The target is a bacterial PadR-like transcriptional regulator.

Target sequence: MTTARKDTDFLNGVPELLLLRLLARQPMHGYDLVQGIRLTTGGVLAFGEGSVYPVLHRLEAEGLVAGTREAVGGRTRVVYRIRPLGRKRLAAATSRWEQVAAAVAAALNGGGHAEPELG

Starting antibody Fv, numbered sequentially along each chain: VH: EVQLVQSGAEVKKPGSSVKVSCKASGGDSKLKNISWVRQAPGQGLEWMGVIYVNFEVTNYAQKFQGRVTITADESTSTAYMELSSLRSEDTAVYYCARSYDVLGPFSSWGQGTLVTVSS VL: NFMLTQPHSVSESPGKTVTISCTRSSGSIGSSPVQWYQQRPGSAPTTVIYENSNRPSGVPDRFSGSIDSSSNSASLTISGLKTEDEADYYCQSADKELVTLVFGGGTKLTVL

In silico complex, binder last:
């Protein structure tokens, strides 16, 4: 059942970027963060709970997010909130992503008219 | 806690459209996630789609893709469901339902809106 | 894409116990939370079980829920049946890949 859509190892840093972006909109518990990535990327990106929670715990250890226990829908859950340092990291990571994405796109597409050539 | 109040019953001709409203009041009066679920006479519940207000994303059951549009107006705490190209098979009670989590459960249900499609 | 299959009807006497099954056609029942809703005639549904086995505030403890991976099913159990439990019951799960909700076909409970 493993398919190319489950191979996300080449997307290092993307789970962190997306989690910080979702938490910048509002506090959320981890289960909704898992679904939020899939929903907001139109299904293109999906990370399981086993991938998302270690990233959340690392972000918390770095002081970028904070988790607190709260009642949500009649059950106690850990709700994560972005911290000021996390907002700073999000801004920097977004800018870097935009640079890298543009550079990769240029490398993949700019060669459409150029012949590298070597004659 | 949060109460959902829907617009009144409607009688429609085949080929027309209907737009049902669902206003949240009481509690925090926030929409959160609003699903639309219909129930044809004597039949079971059928999920049509959802708006996740905080993610700014809609998602529709495939059966209704292309015919249903779900929207929200946060300034009035009102969600809307519009179903186009109505057929007699669309005669049903239409419910809105609010959830905190992406995958349910529903914490509040509207009272239902009967839509009758007849010539 | 999957279906949730419930019996069309079940019946039992007051004071007895009934179990309503909800069988998932593909993928694991445990992959997504299962909810149960009660719908009395002429009324909107209300939640009686969420996340497989939890009761919302106000739901009597004679309502219980469980899942069973070997039969790939969820169950709603109502003990000490009362005439007020006569209603339609729906299970609900989700397709995590499509992020869509799926209802079972519903079960009419009659308390004889």

All structures and changes in binding described here are computed predictions, and none has been checked by measurement.

The first design makes four changes to the starting baseline: heavy Y52D and F55N, and light E51D and N54H. Heavy Y52 rests on target L39, and heavy F55 lies among target L22, M28, G36, L39 and T40. Light E51 forms salt bridges with target R75 and R77, while light N54 has no lasting partner. This design is predicted to bind far more weakly. It cannot be placed reliably on the target, but replacing two aromatic rings with small polar groups plausibly costs hydrophobic contact.

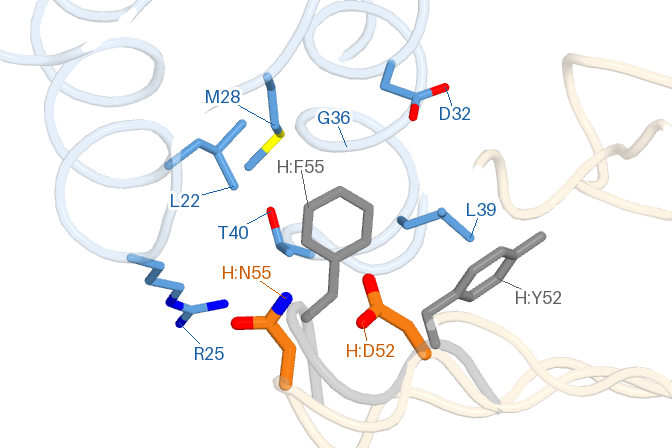
Heavy F55N and Y52D, laid onto the earlier pose near target L22, M28, L39 and T40, with old side chains gray, new ones orange and target residues blue. Dashes in these pictures mark polar contacts in a single prediction; the discussion ignores those that don't recur across predictions.

Light N54Q lengthens an amide side chain that has no steady hold on the target. Predicted binding is about the same, and the baseline stays. Glutamine finds no partner either, which probably explains the indifference.

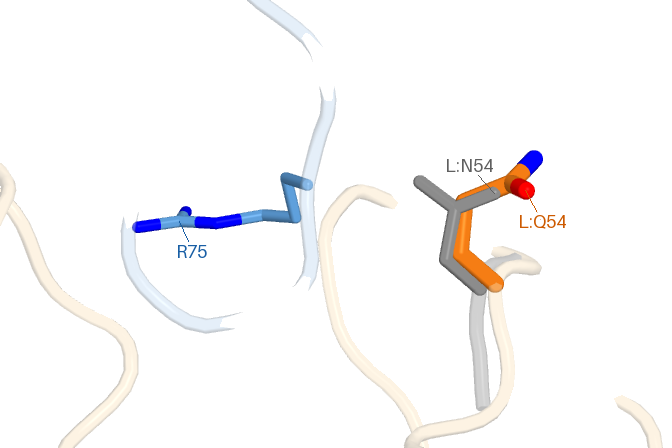
Light N54Q, shown with target R75.

Heavy D101Y replaces an aspartate that hydrogen-bonds to target H29 and forms a salt bridge with target R77, although it also sits near the like charge of target D32. The change is expected to hurt. Tyrosine lies against target H29 and Y31 and hydrogen-bonds to R77, but the salt bridge and the hydrogen bond to H29 are gone. Those interactions appear to be worth more than added surface and relief from repulsion.

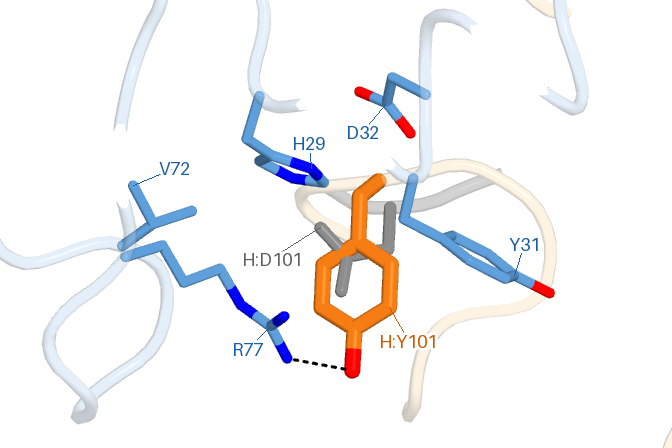
Heavy D101Y among target H29, Y31, D32 and R77.

Light G30K puts a positive charge where glycine makes no stable contact. It is expected to make little difference and is not kept. The lysine does not engage the target, and the loss of contacts from heavy L103 to target Q35 and from light E97 to target R38 carries no evident cost.

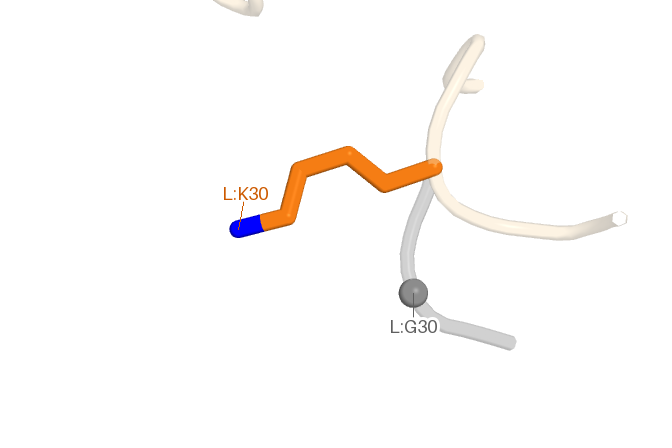
Light G30K, with no target residue near enough to draw.

The next design combines heavy Y52V, V57Y and L103V with light V99Q. Heavy Y52, heavy V57 and light V99 all touch target L39, and heavy L103 touches target Q35. Much weaker binding is predicted. No dependable bound arrangement emerges, so disruption of the nonpolar cluster around target L39 is only a likely explanation.

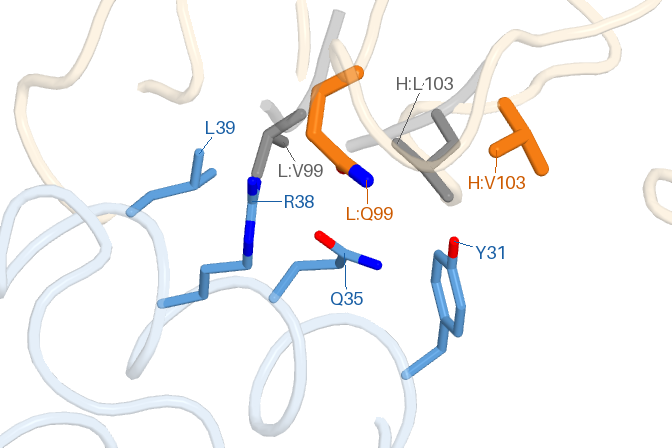
Light V99Q and heavy L103V with target Y31, Q35, R38 and L39.

Heavy D101K reverses the charge of the aspartate that engages target H29 and R77. This is expected to hurt badly, and the model no longer settles on a binding position. Lysine might seem to suit the nearby target D32, but this result and the tyrosine result together suggest that target R77 decides which charge belongs here.

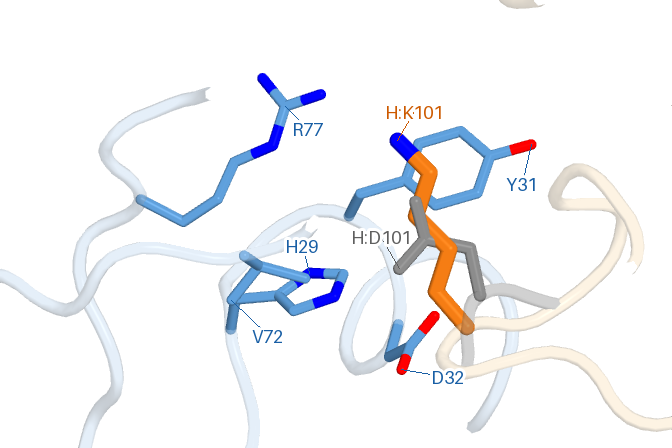
Heavy D101K beside target H29, D32 and R77.

Heavy Y52L, F55H and V57Y come together with light N54W. The three original heavy residues cover the helical surface around target L39 and T40, whereas light N54 is unengaged. The design is predicted to bind far more weakly, and its placement is uncertain. Histidine may be too polar for this patch, or tyrosine too bulky at heavy 57, but the effects cannot be separated.

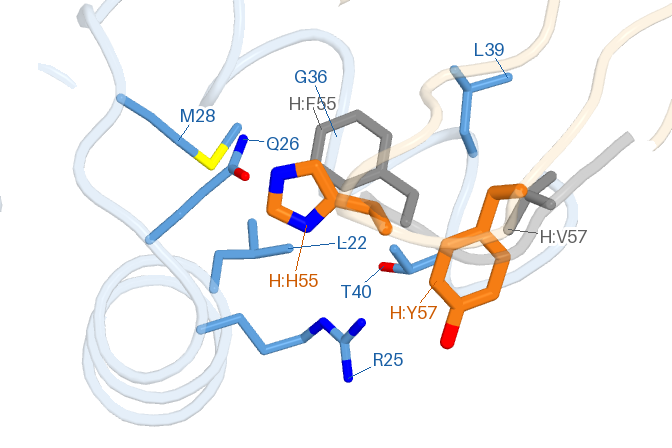
Heavy F55H and V57Y with target L22, M28, L39 and T40.

Light V99F enlarges a side chain lying against target R38 and L39. The design is predicted to bind more tightly and becomes the baseline. Phenylalanine keeps the same partners, and its broad ring probably covers the leucine and the aliphatic stem of the arginine more fully. Elsewhere, heavy V102 gains a backbone hydrogen bond to target Y31, while light E51 loses its salt bridge to target R77.

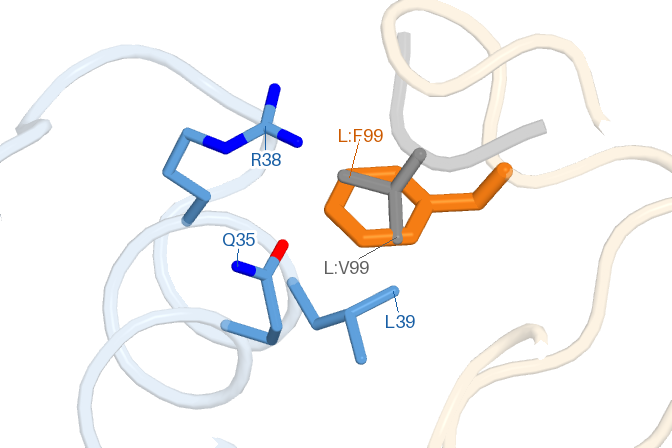
Light V99F next to target Q35, R38 and L39.

Light F99I exchanges that ring on target R38 and L39 for a branched aliphatic group. Predicted binding weakens, so phenylalanine stays. Isoleucine still reaches both residues, but light K96 loses its backbone hydrogen bond to target R38. Size or flatness seems to matter here in addition to hydrophobicity.

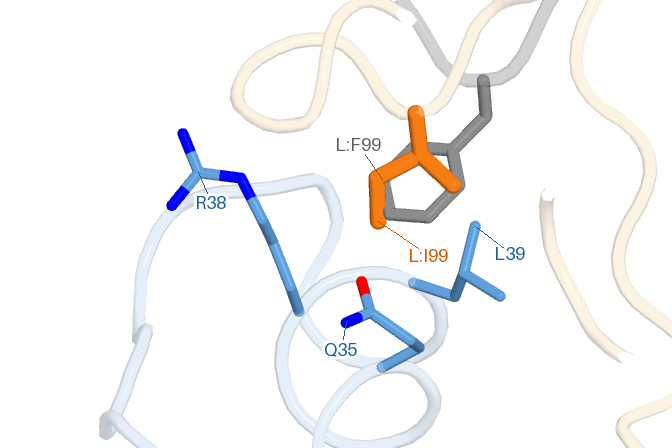
Light F99I next to target Q35, R38 and L39.

Another design joins heavy V57I, P105D and S107E with light P33Y. In the baseline, heavy V57 touches target L39, and the other three have no persistent contact. The combination is expected to help, and all four changes are carried forward. Heavy I57 spans target L39 and T40, heavy D105 forms salt bridges with target R75 and R77, heavy E107 meets target G73 and R75, and light Y33 rests on target Y31. The binder also shifts, moving heavy F55 away from target G36 and L39 toward R25 and Q26. Charge pairing with the arginines is an attractive explanation, although no single change can take the credit.

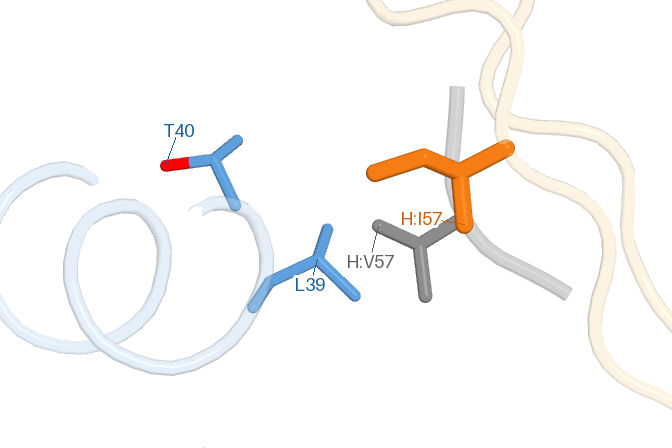
Heavy V57I with target L39 and T40.

Light Y50F removes the hydroxyl from a framework tyrosine that leans on target R75. The prediction is for weaker binding, and tyrosine is retained. Phenylalanine still touches the arginine, so the contacts at this position do not explain the loss. The hydroxyl may simply suit these charged surroundings better.

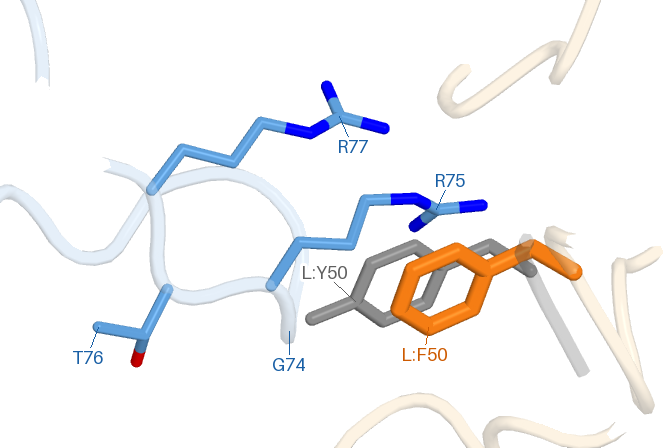
Light Y50F alongside target G74, R75, T76 and R77.

Heavy F55A removes the ring that now sits among target L22, R25, Q26, M28 and T40. This change alone is expected to hurt greatly. Alanine only grazes target R25 and T40, suggesting that the ring is an anchor whose space a methyl group cannot fill.

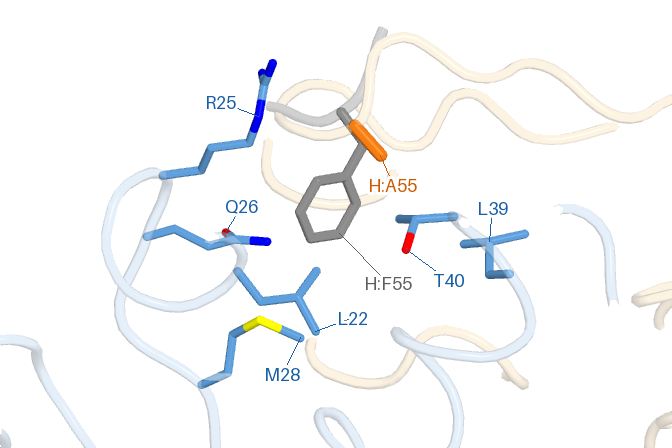
Heavy F55A among target L22, R25, Q26, M28 and T40.

Heavy K32R preserves the charge of a lysine with no regular target partner. Tighter binding is predicted, and the design becomes the baseline. Arginine lies along target Q26 and hydrogen-bonds to the backbone of target P27. Since the charge is unchanged, the gain probably comes from the reach and hydrogen-bonding geometry of the guanidinium group.

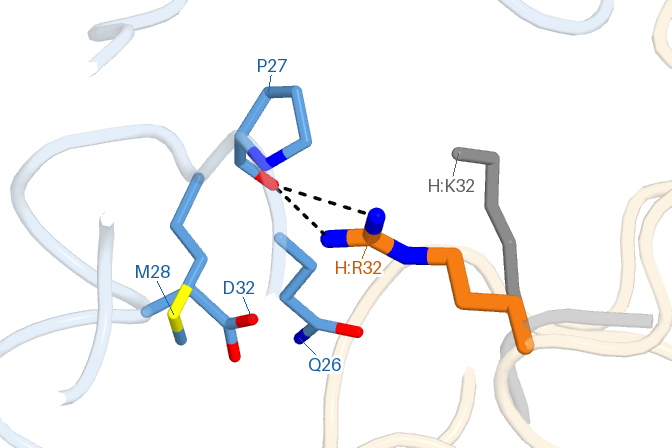
Heavy K32R near target Q26, P27 and M28.

Heavy R32Q, Y100R, D101G and D105N are made together. Heavy R32 holds target Q26 and P27, heavy Y100 touches target V72, heavy D101 engages target H29 and R77, and heavy D105 pairs with target R75 and R77. The design is predicted to bind much more weakly. Heavy R100 gains a salt bridge to target E70, but heavy Q32 and N105 lose hold of the target and heavy G101 only brushes target D32. The new ion pair apparently cannot repay these losses.

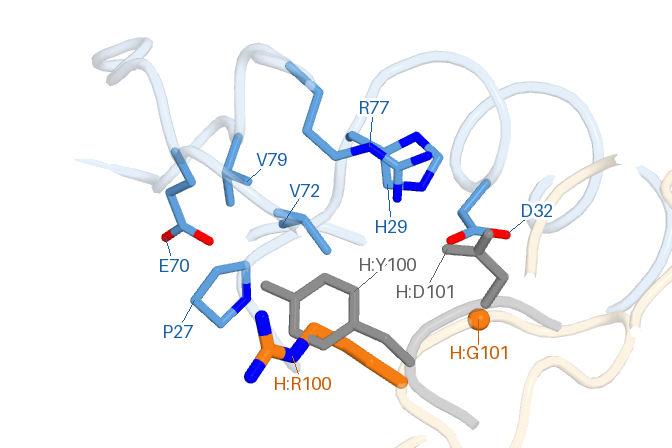
Heavy Y100R and D101G with target H29, D32, E70, V72 and R77.

Heavy Y52I, N54D and F55Y are combined with light E97D. Beforehand, heavy Y52 touches target L39, heavy N54 hydrogen-bonds to target Q26, heavy F55 sits by target L22 and M28, and light E97 skims target R38. A large loss of binding is predicted. With no trustworthy model of the complex, the cause remains open, though a new charge and a hydroxyl at the hydrophobic anchor could be costly to bury.

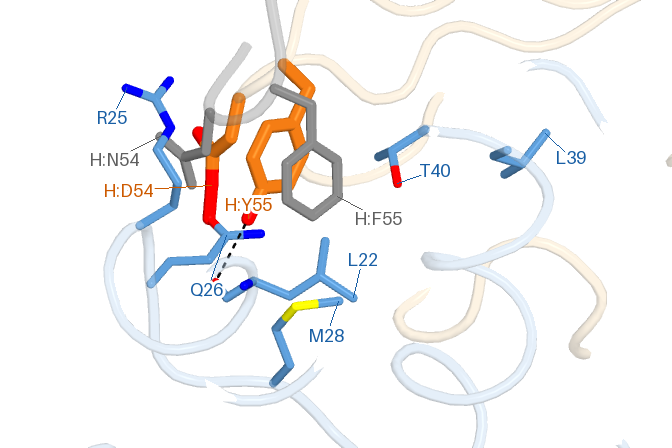
Heavy F55Y and N54D with target L22, R25, Q26 and M28.

Heavy Y52W and D105L accompany light R55H and E97D. Heavy Y52 contacts target L39 and heavy D105 bridges target R75 and R77, while light R55 and E97 only just reach target G74 and R38, respectively. The set is expected to hurt severely. Tryptophan keeps the contact with target L39, but leucine engages neither arginine, and heavy R32 lets go of target Q26 and P27. The lost salt bridges are a likely contributor, even though light E51 gains one with target R75.

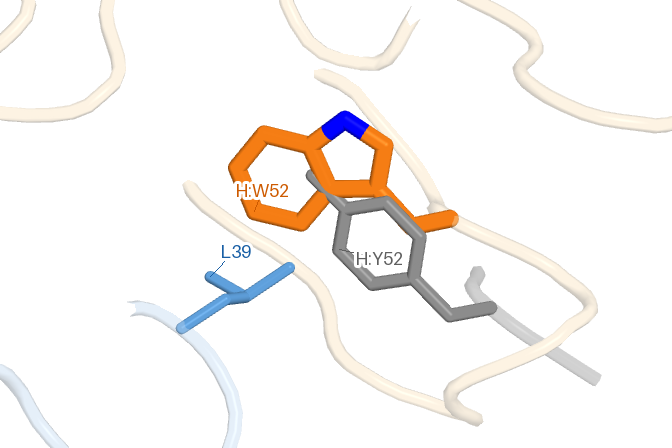
Heavy Y52W against target L39.

The best design overall carries heavy K32R, V57I, P105D and S107E with light P33Y and V99F. It is predicted to bind far more tightly than the starting antibody, and its interface is modelled with confidence.

Final sequence: VH: EVQLVQSGAEVKKPGSSVKVSCKASGGDSKLRNISWVRQAPGQGLEWMGVIYVNFEITNYAQKFQGRVTITADESTSTAYMELSSLRSEDTAVYYCARSYDVLGDFESWGQGTLVTVSS VL: NFMLTQPHSVSESPGKTVTISCTRSSGSIGSSYVQWYQQRPGSAPTTVIYENSNRPSGVPDRFSGSIDSSSNSASLTISGLKTEDEADYYCQSADKELFTLVFGGGTKLTVL

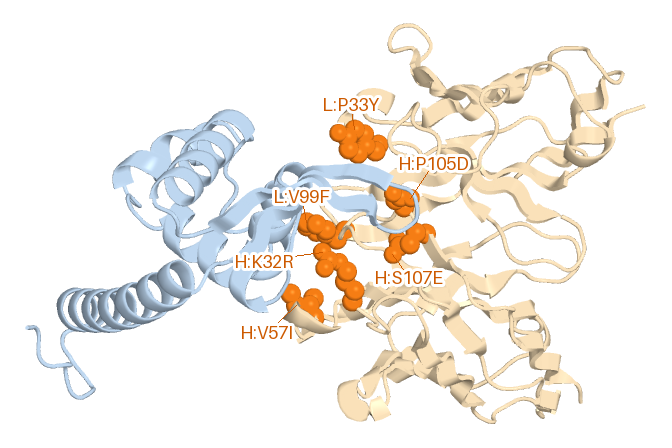
The final complex, with the target pale blue, the binder pale orange and the side chains that differ from the start as orange spheres.

The predictions favor a binder that covers this target's helical surface with large nonpolar side chains. Phenylalanine is preferred at heavy 55, against target L22, M28 and T40, and at light 99, against target R38 and L39. Heavy Y52 and I57 complete that cluster, although neither is tested alone. Facing target H29, R75 and R77, the predictions favor acidic residues, most clearly aspartate at heavy 101 and, on the evidence of combined changes, at heavy 105. They also favor tyrosine at light 50, beside target R75, and arginine at heavy 32, where it reaches the backbone of target P27.

The changes to avoid are those that shrink either phenylalanine, give up the aspartates or put a positive charge at heavy 101. Making the hydrophobic cluster more polar also looks unfavorable, and substitutions that do not reach the target, such as light G30K and N54Q, offer no predicted gain.